The target was a pentapeptide repeat-containing protein from the Parcubacteria group.

Target sequence: MNKKINSKNYKKRFLLSWQFKKCRLELCSFRKTKISSTKFIDCLIKETDFTDADLTDVNFRESDLEKSIFLNTNLSKAKFIGARNYLIDPNKNKITKARFSAPEALALLDFFDIIVE

Starting minibinder sequence: DAEAELKARGEDGSKFTIRIYADKVDEDGYPDLSDFVTVELEINGETVSEFELESKITDFDEFLDKAFELALED

This is the structural model for those sequences.
């Protein structure tokens, strides 16, 4: 018997950094997951829950984040270049050094009590 | 190509690749990872396990537990 490895031992010993490419994720849950540095490139990420997740250095390049939930989410250094349809409250998420594209980044202002003319 | 991929190393230096293939596409032509999937485990460049999940698993933590369990049950 060459080895007896179970999923829990293996999972604890790896950095869980995934690459998702050109796929659909709908009504999925990443609640409380630690998937820092994961890439979601050119994906349709619809109505997906990232509450309490560690998404440090995650890359959402070119992805559609329509109706996806970010609450108490660590998005430090996250990359949103070309990402769209996200609704991220800067007061309820950590977005330190996160990168965004204009004009989509203007959506962050929706969470401030300001008047833009 | 696989819609999702993990590359990792075991404690003995072995190179692991776990690939997830969507078994179905949506009406827009996108491979749908929230539906049925096939999982492939490759060690040091050789596929050692390949299986279809019997149910849709949309909670990522549950998905990982099941995928690793089935991929490594030998």
């Amino acid at each position: 018997m060459n080895k007896k490895i179970n999923s829990k031992n293996y999972k604890k010993r790896f950095l869980l950094s995934w690459q998702f490419k050109k796929c659909r994720l709908e009504l999925c849950s990443f609640r409380k997951t630690k998937i820092s540095s994961t890439k979601f490139i050119d994906c349709l990420i619809k109505e997906t829950d990232f509450t309490d997740a560690d998404l440090t250095d995650v890359n959402f390049r070119e992805s559609d984040l329509e109706k996806s939930i970010f609450l108490n989410t660590n998005l430090s250094k996250a990359k949103f270049i070309g990402a769209r349809n996200y609704l991220i409250d800067p007061n309820k998420n950590k977005i330190t050094k996160a990168r965004f594209s204009a004009p989509e980044a203007l959506a962050l202002l929706d969470f401030f009590d300001i008047i833009v003319e | 190509d696989a819609e999702a991929e993990l590359k990792a190393r075991g404690e003995d230096g072995s190179k692991f690749t776990i690939r997830i293939y969507a078994d179905k596409v949506d009406e827009d032509g996108y491979p749908d990872l929230s539906d049925f999937v096939t999982v492939e485990l490759e060690i040091n460049g050789e596929t050692v396990s390949e299986f279809e999940l019997e149910s849709k698993i949309t909670d990522f933590d549950e998905f990982l537990d099941k995928a690793f369990e089935l991929a490594l049950e030998d």

All structures and binding outcomes here are predictions from modelled interfaces, not measurements.

The first round combined Y30W, T58V and D65S. In the binder's loops, Y30 had packed on target K22, C23 and L44, and T58 had lain against target C28 with a backbone hydrogen bond to S29. The binder's helical D65 had formed a salt bridge with target K11. Predicted binding was far worse than that of the starting design. The variant could not be placed reliably on the target, so the damage could not be traced to any one substitution.

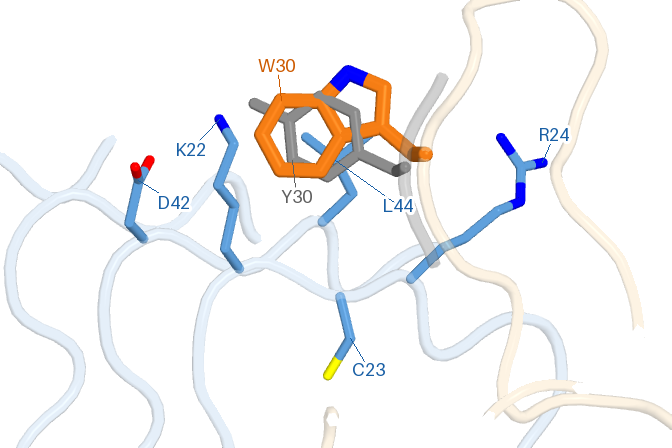
Y30W near target K22, C23 and L44, with the old side chain in gray, the new one in orange and target residues in blue. The close-ups each come from a single predicted structure, whose polar contacts are dashed; some don't hold up in repeat predictions, and the text doesn't count them.

The second round tried F60Y on the binder's helix, where the phenylalanine had packed on target W18, F30 and I35. The modelled complex showed impaired binding. The tyrosine kept those neighbours, reached target T33 and hydrogen-bonded to W18, while binder I18 lost contact with that tryptophan. In such a hydrophobic site, the new bond probably did not repay the cost of burying a hydroxyl.

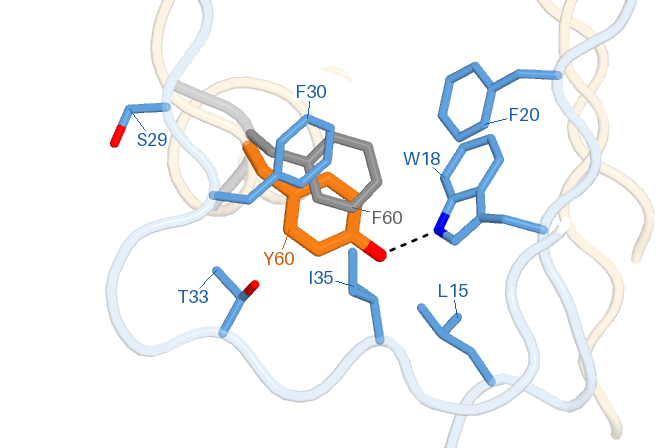
F60Y among target W18, F20, F30, T33 and I35.

Next came T58N, at the loop threonine that met target C28 and S29. The computed call was that binding was down. The asparagine only grazed target L27 and S29, losing both the packing and the backbone bond. The branched threonine may have held this loop in a better shape for pairing with the target.

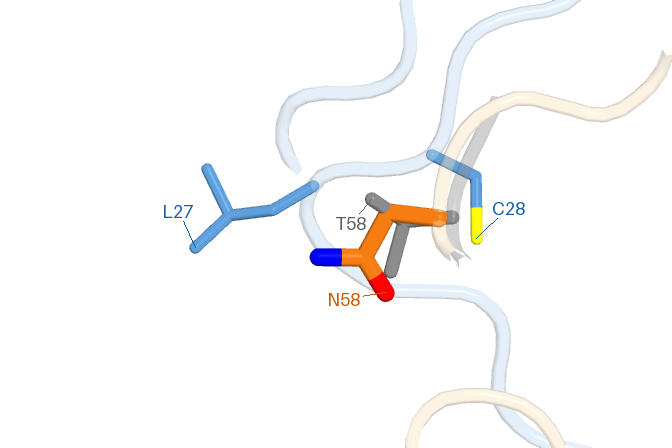
T58N beside target L27 and C28.

Round four brought R9K, P31G and I43K. On the binder's first strand R9 had brushed target F14, loop residue P31 had made a backbone bond to target R24, and I43 on the third strand had no lasting contact. The predicted effect was a reduction in binding. G31 added a backbone bond to target K22 and binder Y30 reached target D42, but Y30 left target C23 and binder S34 lost its bond to target E26. K43 stayed out of contact, and a charge there may have unsettled the binder's own packing.

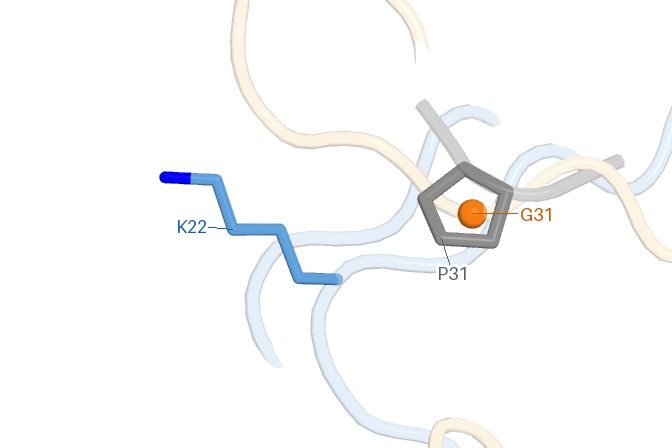
P31G next to target K22.

Round five made D35Q, D61E and D74N. Of these binder residues, only the helical D61 had engaged the target, through a salt bridge to K11. Modelled binding was worse than that of the starting design. E61 lost the bridge and merely skimmed target T33, and binder A8 came off target F14. Keeping the charge was apparently not enough when the side chain grew longer, though the other substitutions may have contributed.

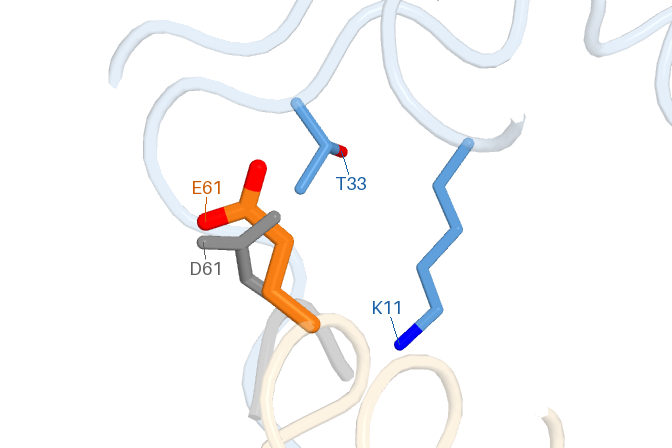
D61E with target K11 and T33.

A4M, A8W and Y30L followed. The binder's first-strand alanines had rested on target F20 and F14 respectively, and its Y30 on target K22, C23 and L44. The complex was predicted to show greatly impaired binding. No dependable binding mode emerged. Larger side chains may have crowded the strand away from the target, although losing the tyrosine could also have mattered.

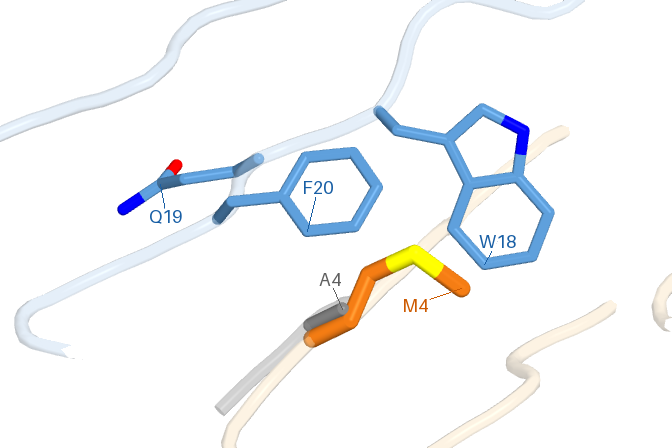
A4M near target W18, Q19 and F20, with the variant laid onto the earlier design's pose.

Round seven paired R9K and P31G, near target F14 and R24, with A67V, at a binder helix position that had no persistent target contact. The predicted call was that binding was up, and all three were carried forward. G31 again bonded to the backbones of target K22 and R24, binder Y30 hydrogen-bonded to target D42, and binder K7 paired with target S17. Glycine can donate a backbone hydrogen bond where proline cannot, which plausibly helped. Yet the same pair had lost alongside I43K, so the third substitution mattered, even though V67 made no steady contact either.

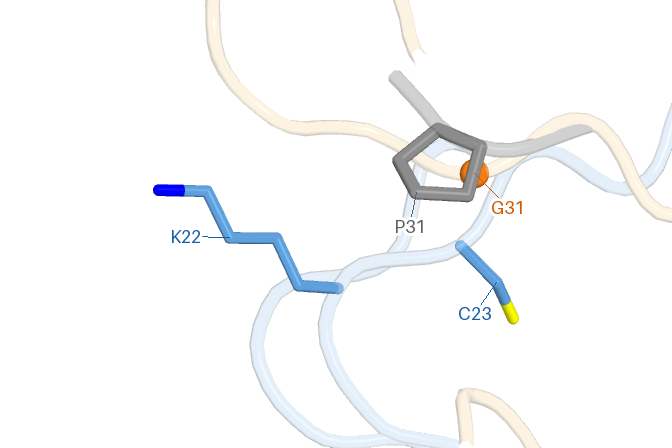
P31G beside target K22 and C23.

Round eight introduced F16L, D28E and F68Y. Binder F16, on the second strand, had just reached target I5, loop residue D28 had bonded through its backbone to target K22, and helical F68 had packed on target Y10. Judged against the best design so far, the modelled effect was reduced binding. E28 kept its bond, L16 now met target Y10, and Y68 shifted to target S7 and K11. Binder D26 also lost its salt bridge to target R24. That loss or the rearrangement around Y10 could have been responsible.

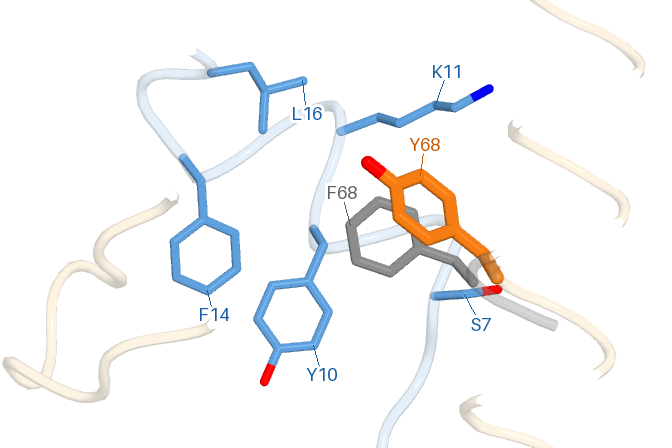
F68Y among target S7, Y10, K11 and F14.

The ninth round tried A4L, L6D and F68W, where the binder had packed on target F20, W18 and Y10 respectively. Predicted binding was far worse than that of the best design so far. All three still touched those partners, but binder E5 and K7 lost their backbone bonds to target Q19 and S17. A carboxylate against the tryptophan, a bulkier residue at position 4, or both probably disrupted the strand pairing.

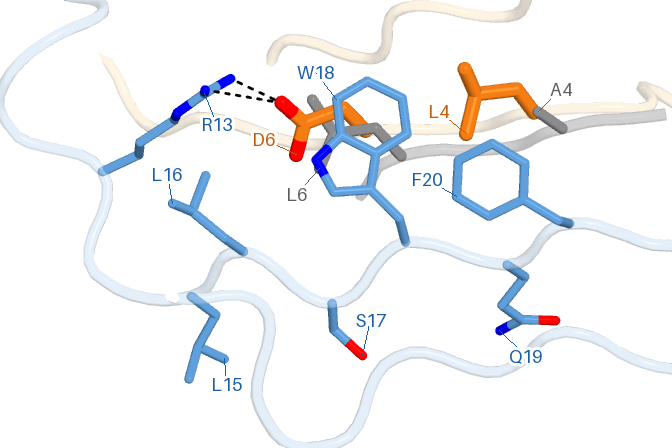
L6D and A4L along target L16, S17, W18, Q19 and F20.

Then came E3A, G10A and D32V. Binder E3 had packed on target C23 and paired with the backbone of K21, while binder G10 and D32 lay at the fringes of target R13 and R24. The computed complex showed severely impaired binding. A3 kept only the backbone bond, A10 met target F14, and V32 stayed peripheral. Binder K7 lost its pairing with target S17, but these modest changes did not explain so large a drop.

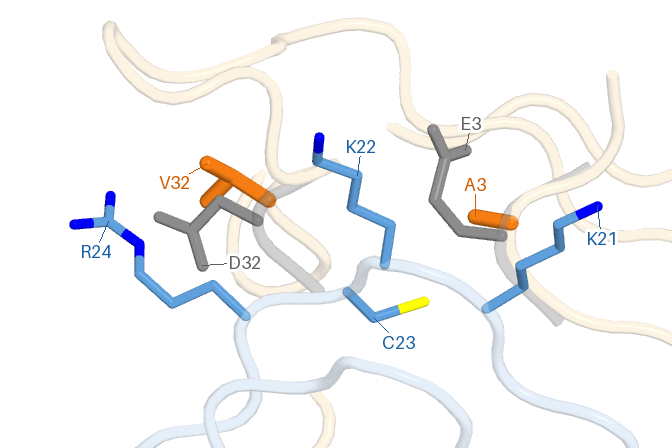
E3A and D32V near target K21, K22, C23 and R24.

Round eleven combined E3K, A4R and D59E. Binder E3 and A4 had sat along target F20, K21 and C23, and binder D59 had lightly touched target S29. The predicted call was that binding was sharply down. The model found no convincing placement. Adding positive charges beside target K21, K22 and R24 may have been repulsive, and arginine was a large replacement for an alanine lying against a ring.

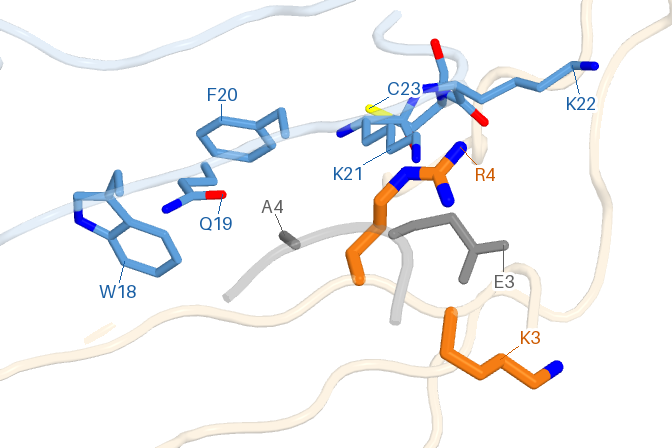
A4R and E3K near target W18 through C23, with the variant laid onto the earlier design's pose.

Round twelve made E3A, K7F and F68M. Binder E3 had contacted target K21 and C23, binder K7 had offered only its backbone to target S17, and binder F68 had rested on target Y10. The predicted effect was an improvement, and this became the best design so far. F7 kept the backbone bond and packed on target Q19, while the flexible M68 touched target S7 and Y10. Binder K9 now paired with target L15, and binder I43 reached target I5. Longer strand pairing and a better-fitting helix were plausible reasons, though no substitution was isolated. E3A's return suggested that it had not, by itself, caused the drop in round ten.

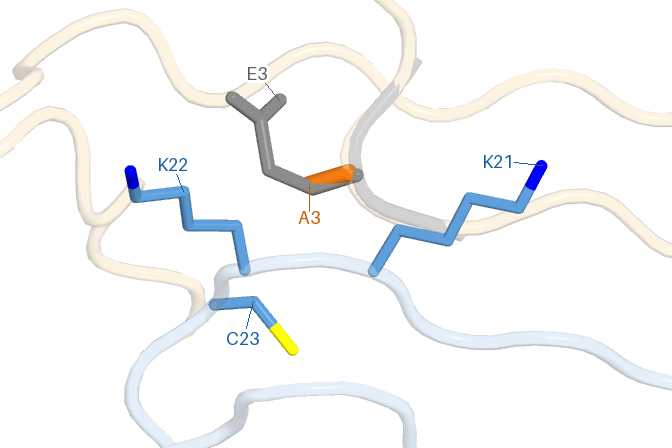
E3A beside target K21, K22 and C23.

L6M, D32M and D65S came next. Binder L6 had packed on target L16, S17 and W18, and binder D32 was at this stage salt-bridged to target R24. Binder D65 had bonded to target Y10 and K11. Modelled binding was far worse than that of the best design so far. Both salt bridges disappeared, S65 made only glancing contacts, M6 left target S17, and binder K9 unpaired from target L15. The helix and strand seemed to have loosened together.

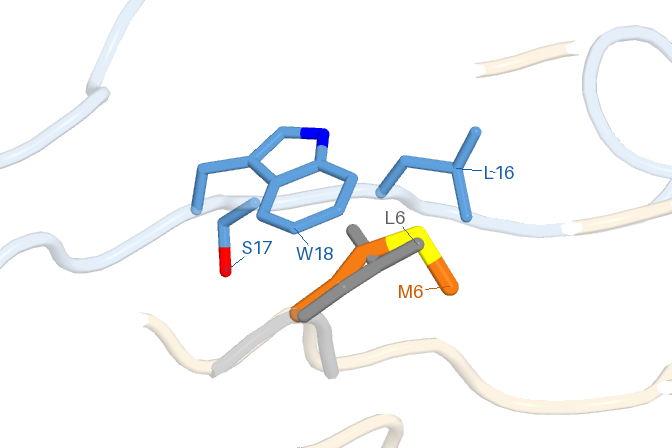
L6M against target L16, S17 and W18.

Round fourteen tested D32N alone, at the binder aspartate that packed against target R24 and formed a salt bridge with it. The predicted complex showed improved binding, and the substitution was kept. The asparagine scarcely contacted R24 and nothing was gained elsewhere, so the contacts did not explain the result. The bridge was evidently dispensable, which made its loss a less likely culprit in the previous round.

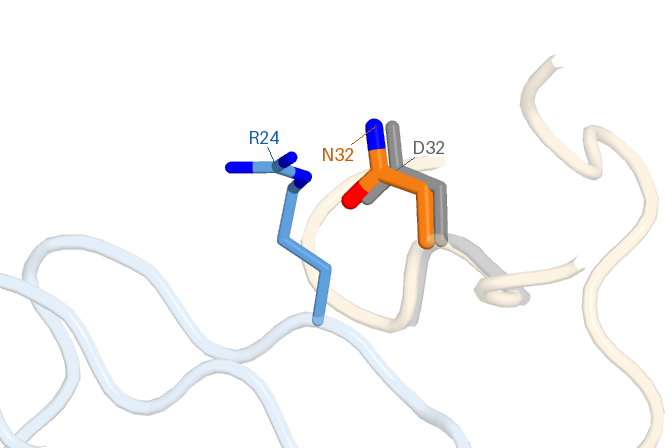
D32N next to target R24.

Round fifteen brought A4I, I20F and L64F. Binder A4 had touched target F20, binder I20 had packed on target W18 from the second strand, and binder L64 had met target Y10 and W18 from the helix. The computed call was that binding was far down. The binder shifted on the target: I4 picked up target W18 and C23, but binder F20 lost steady contact and F64 left target Y10. The space around target W18 probably could not take so much added bulk.

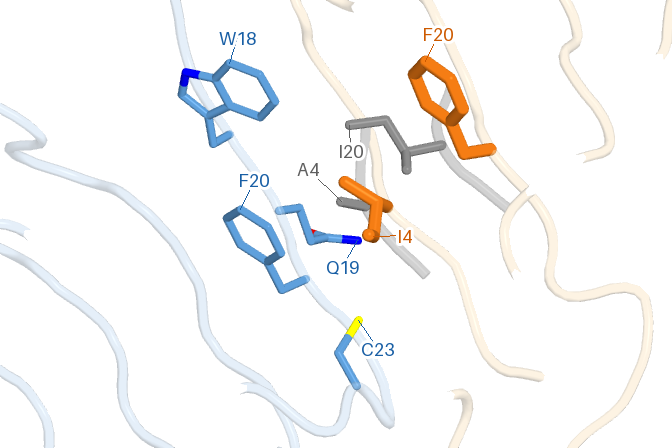
A4I and I20F around target W18, Q19, F20 and C23.

Round sixteen tried I57L, L64Q and L72E. Binder loop residue I57 had packed on target C28 and paired with S29. On the helix, L64 had covered target Y10 and W18, and L72 target I5, N6 and S7. The predicted effect was a reduction in binding. Q64 hydrogen-bonded to both aromatics and E72 formed a salt bridge with target R13. However, L57 lost the backbone bond, E72 left the leucine's partners, and binder D65 lost its bridge to target K11. The new polar contacts apparently did not make up for those surrendered.

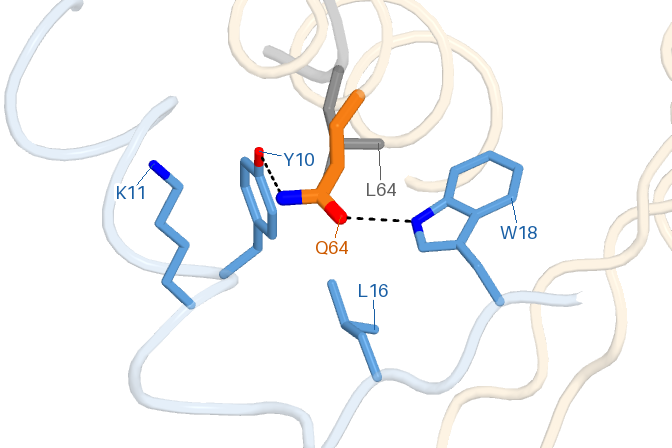
L64Q among target Y10, K11, L16 and W18.

Round seventeen combined L6M, F7S and F60I. Binder L6 had lain along target L16 to W18, binder F7 on target Q19, and binder F60 among target W18, F20, F30, T33 and I35. Predicted binding was worse than that of the best design so far. M6 again lost target S17, the serine gave up the Q19 packing, and I60 no longer reached target F20 or I35. The smaller side chains probably left hydrophobic space unfilled and surface uncovered.

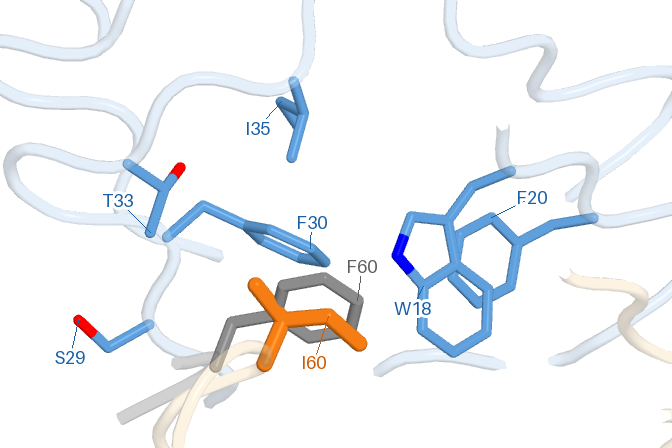
F60I among target W18, F20, F30, T33 and I35.

Round eighteen made K9M, G31S and D65N. Binder K9 had paired with the backbone of target L15, binder G31 with target K22 and R24, and binder D65 had bonded to target Y10 and K11. The modelled complex showed greatly impaired binding. S31 kept its backbone bonds, but M9 switched to target F14 and N65 lost all steady contact. Every variant lacking D65 had fared very badly, suggesting that its charge anchored the helix, although it was never changed alone.

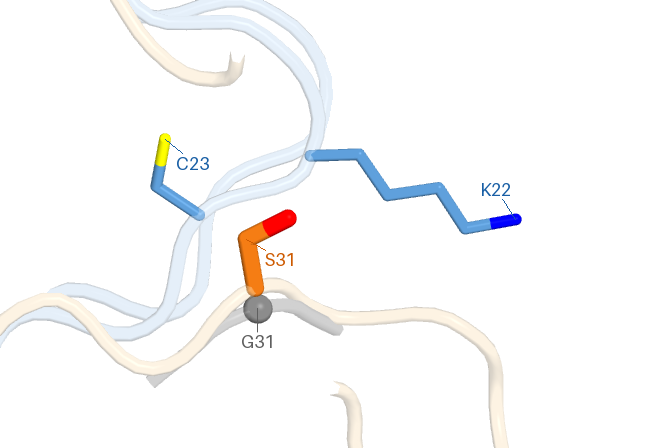
G31S beside target K22 and C23.

The best design overall came from round fourteen and carried E3A, K7F, R9K, P31G, D32N, A67V and F68M. It had a confidently modelled interface and was predicted to bind far better than the starting design.

Final sequence: DAAAELFAKGEDGSKFTIRIYADKVDEDGYGNLSDFVTVELEINGETVSEFELESKITDFDEFLDKVMELALED

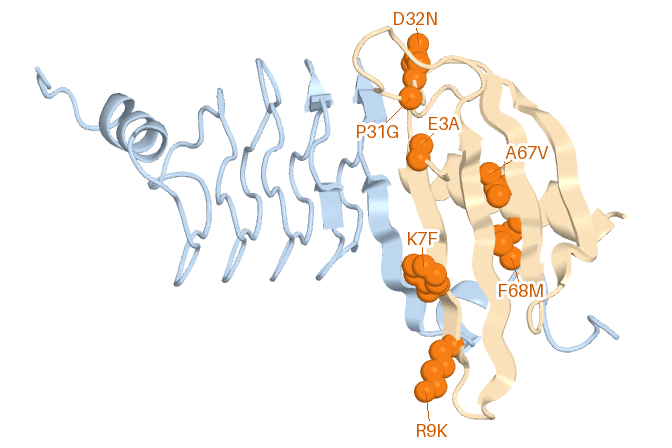
The whole final complex, with the target in pale blue, the binder in pale orange and the side chains that differ from the start as orange spheres.

For this target, the predictions favored a binder strand whose positions 3, 5, 7 and 9 paired with the backbones of target K21, Q19, S17 and L15. Along that strand, the best design kept small alanines at 4 and 8 against target F20 and F14, leucine at 6 and phenylalanine at 7. The hydrophobic patch around target W18 suited binder F60, I20 and L64, with a preference for phenylalanine over tyrosine at 60.

In the binder's loops, the predictions favored tyrosine at 30, glycine at 31 and asparagine at 32 beside target K22 to R24, with L33 on target F20 and L25, and I57 and T58 retained near target C28 and S29. On the helix, they favored aspartates at 61 and 65 facing target K11, and nonpolar M68 and L72 over target I5 to Y10. Mostly on the evidence of combined substitutions, they argued against extra bulk at 4, polar groups around target W18, positive charge near target K21, and removing the charge at 65.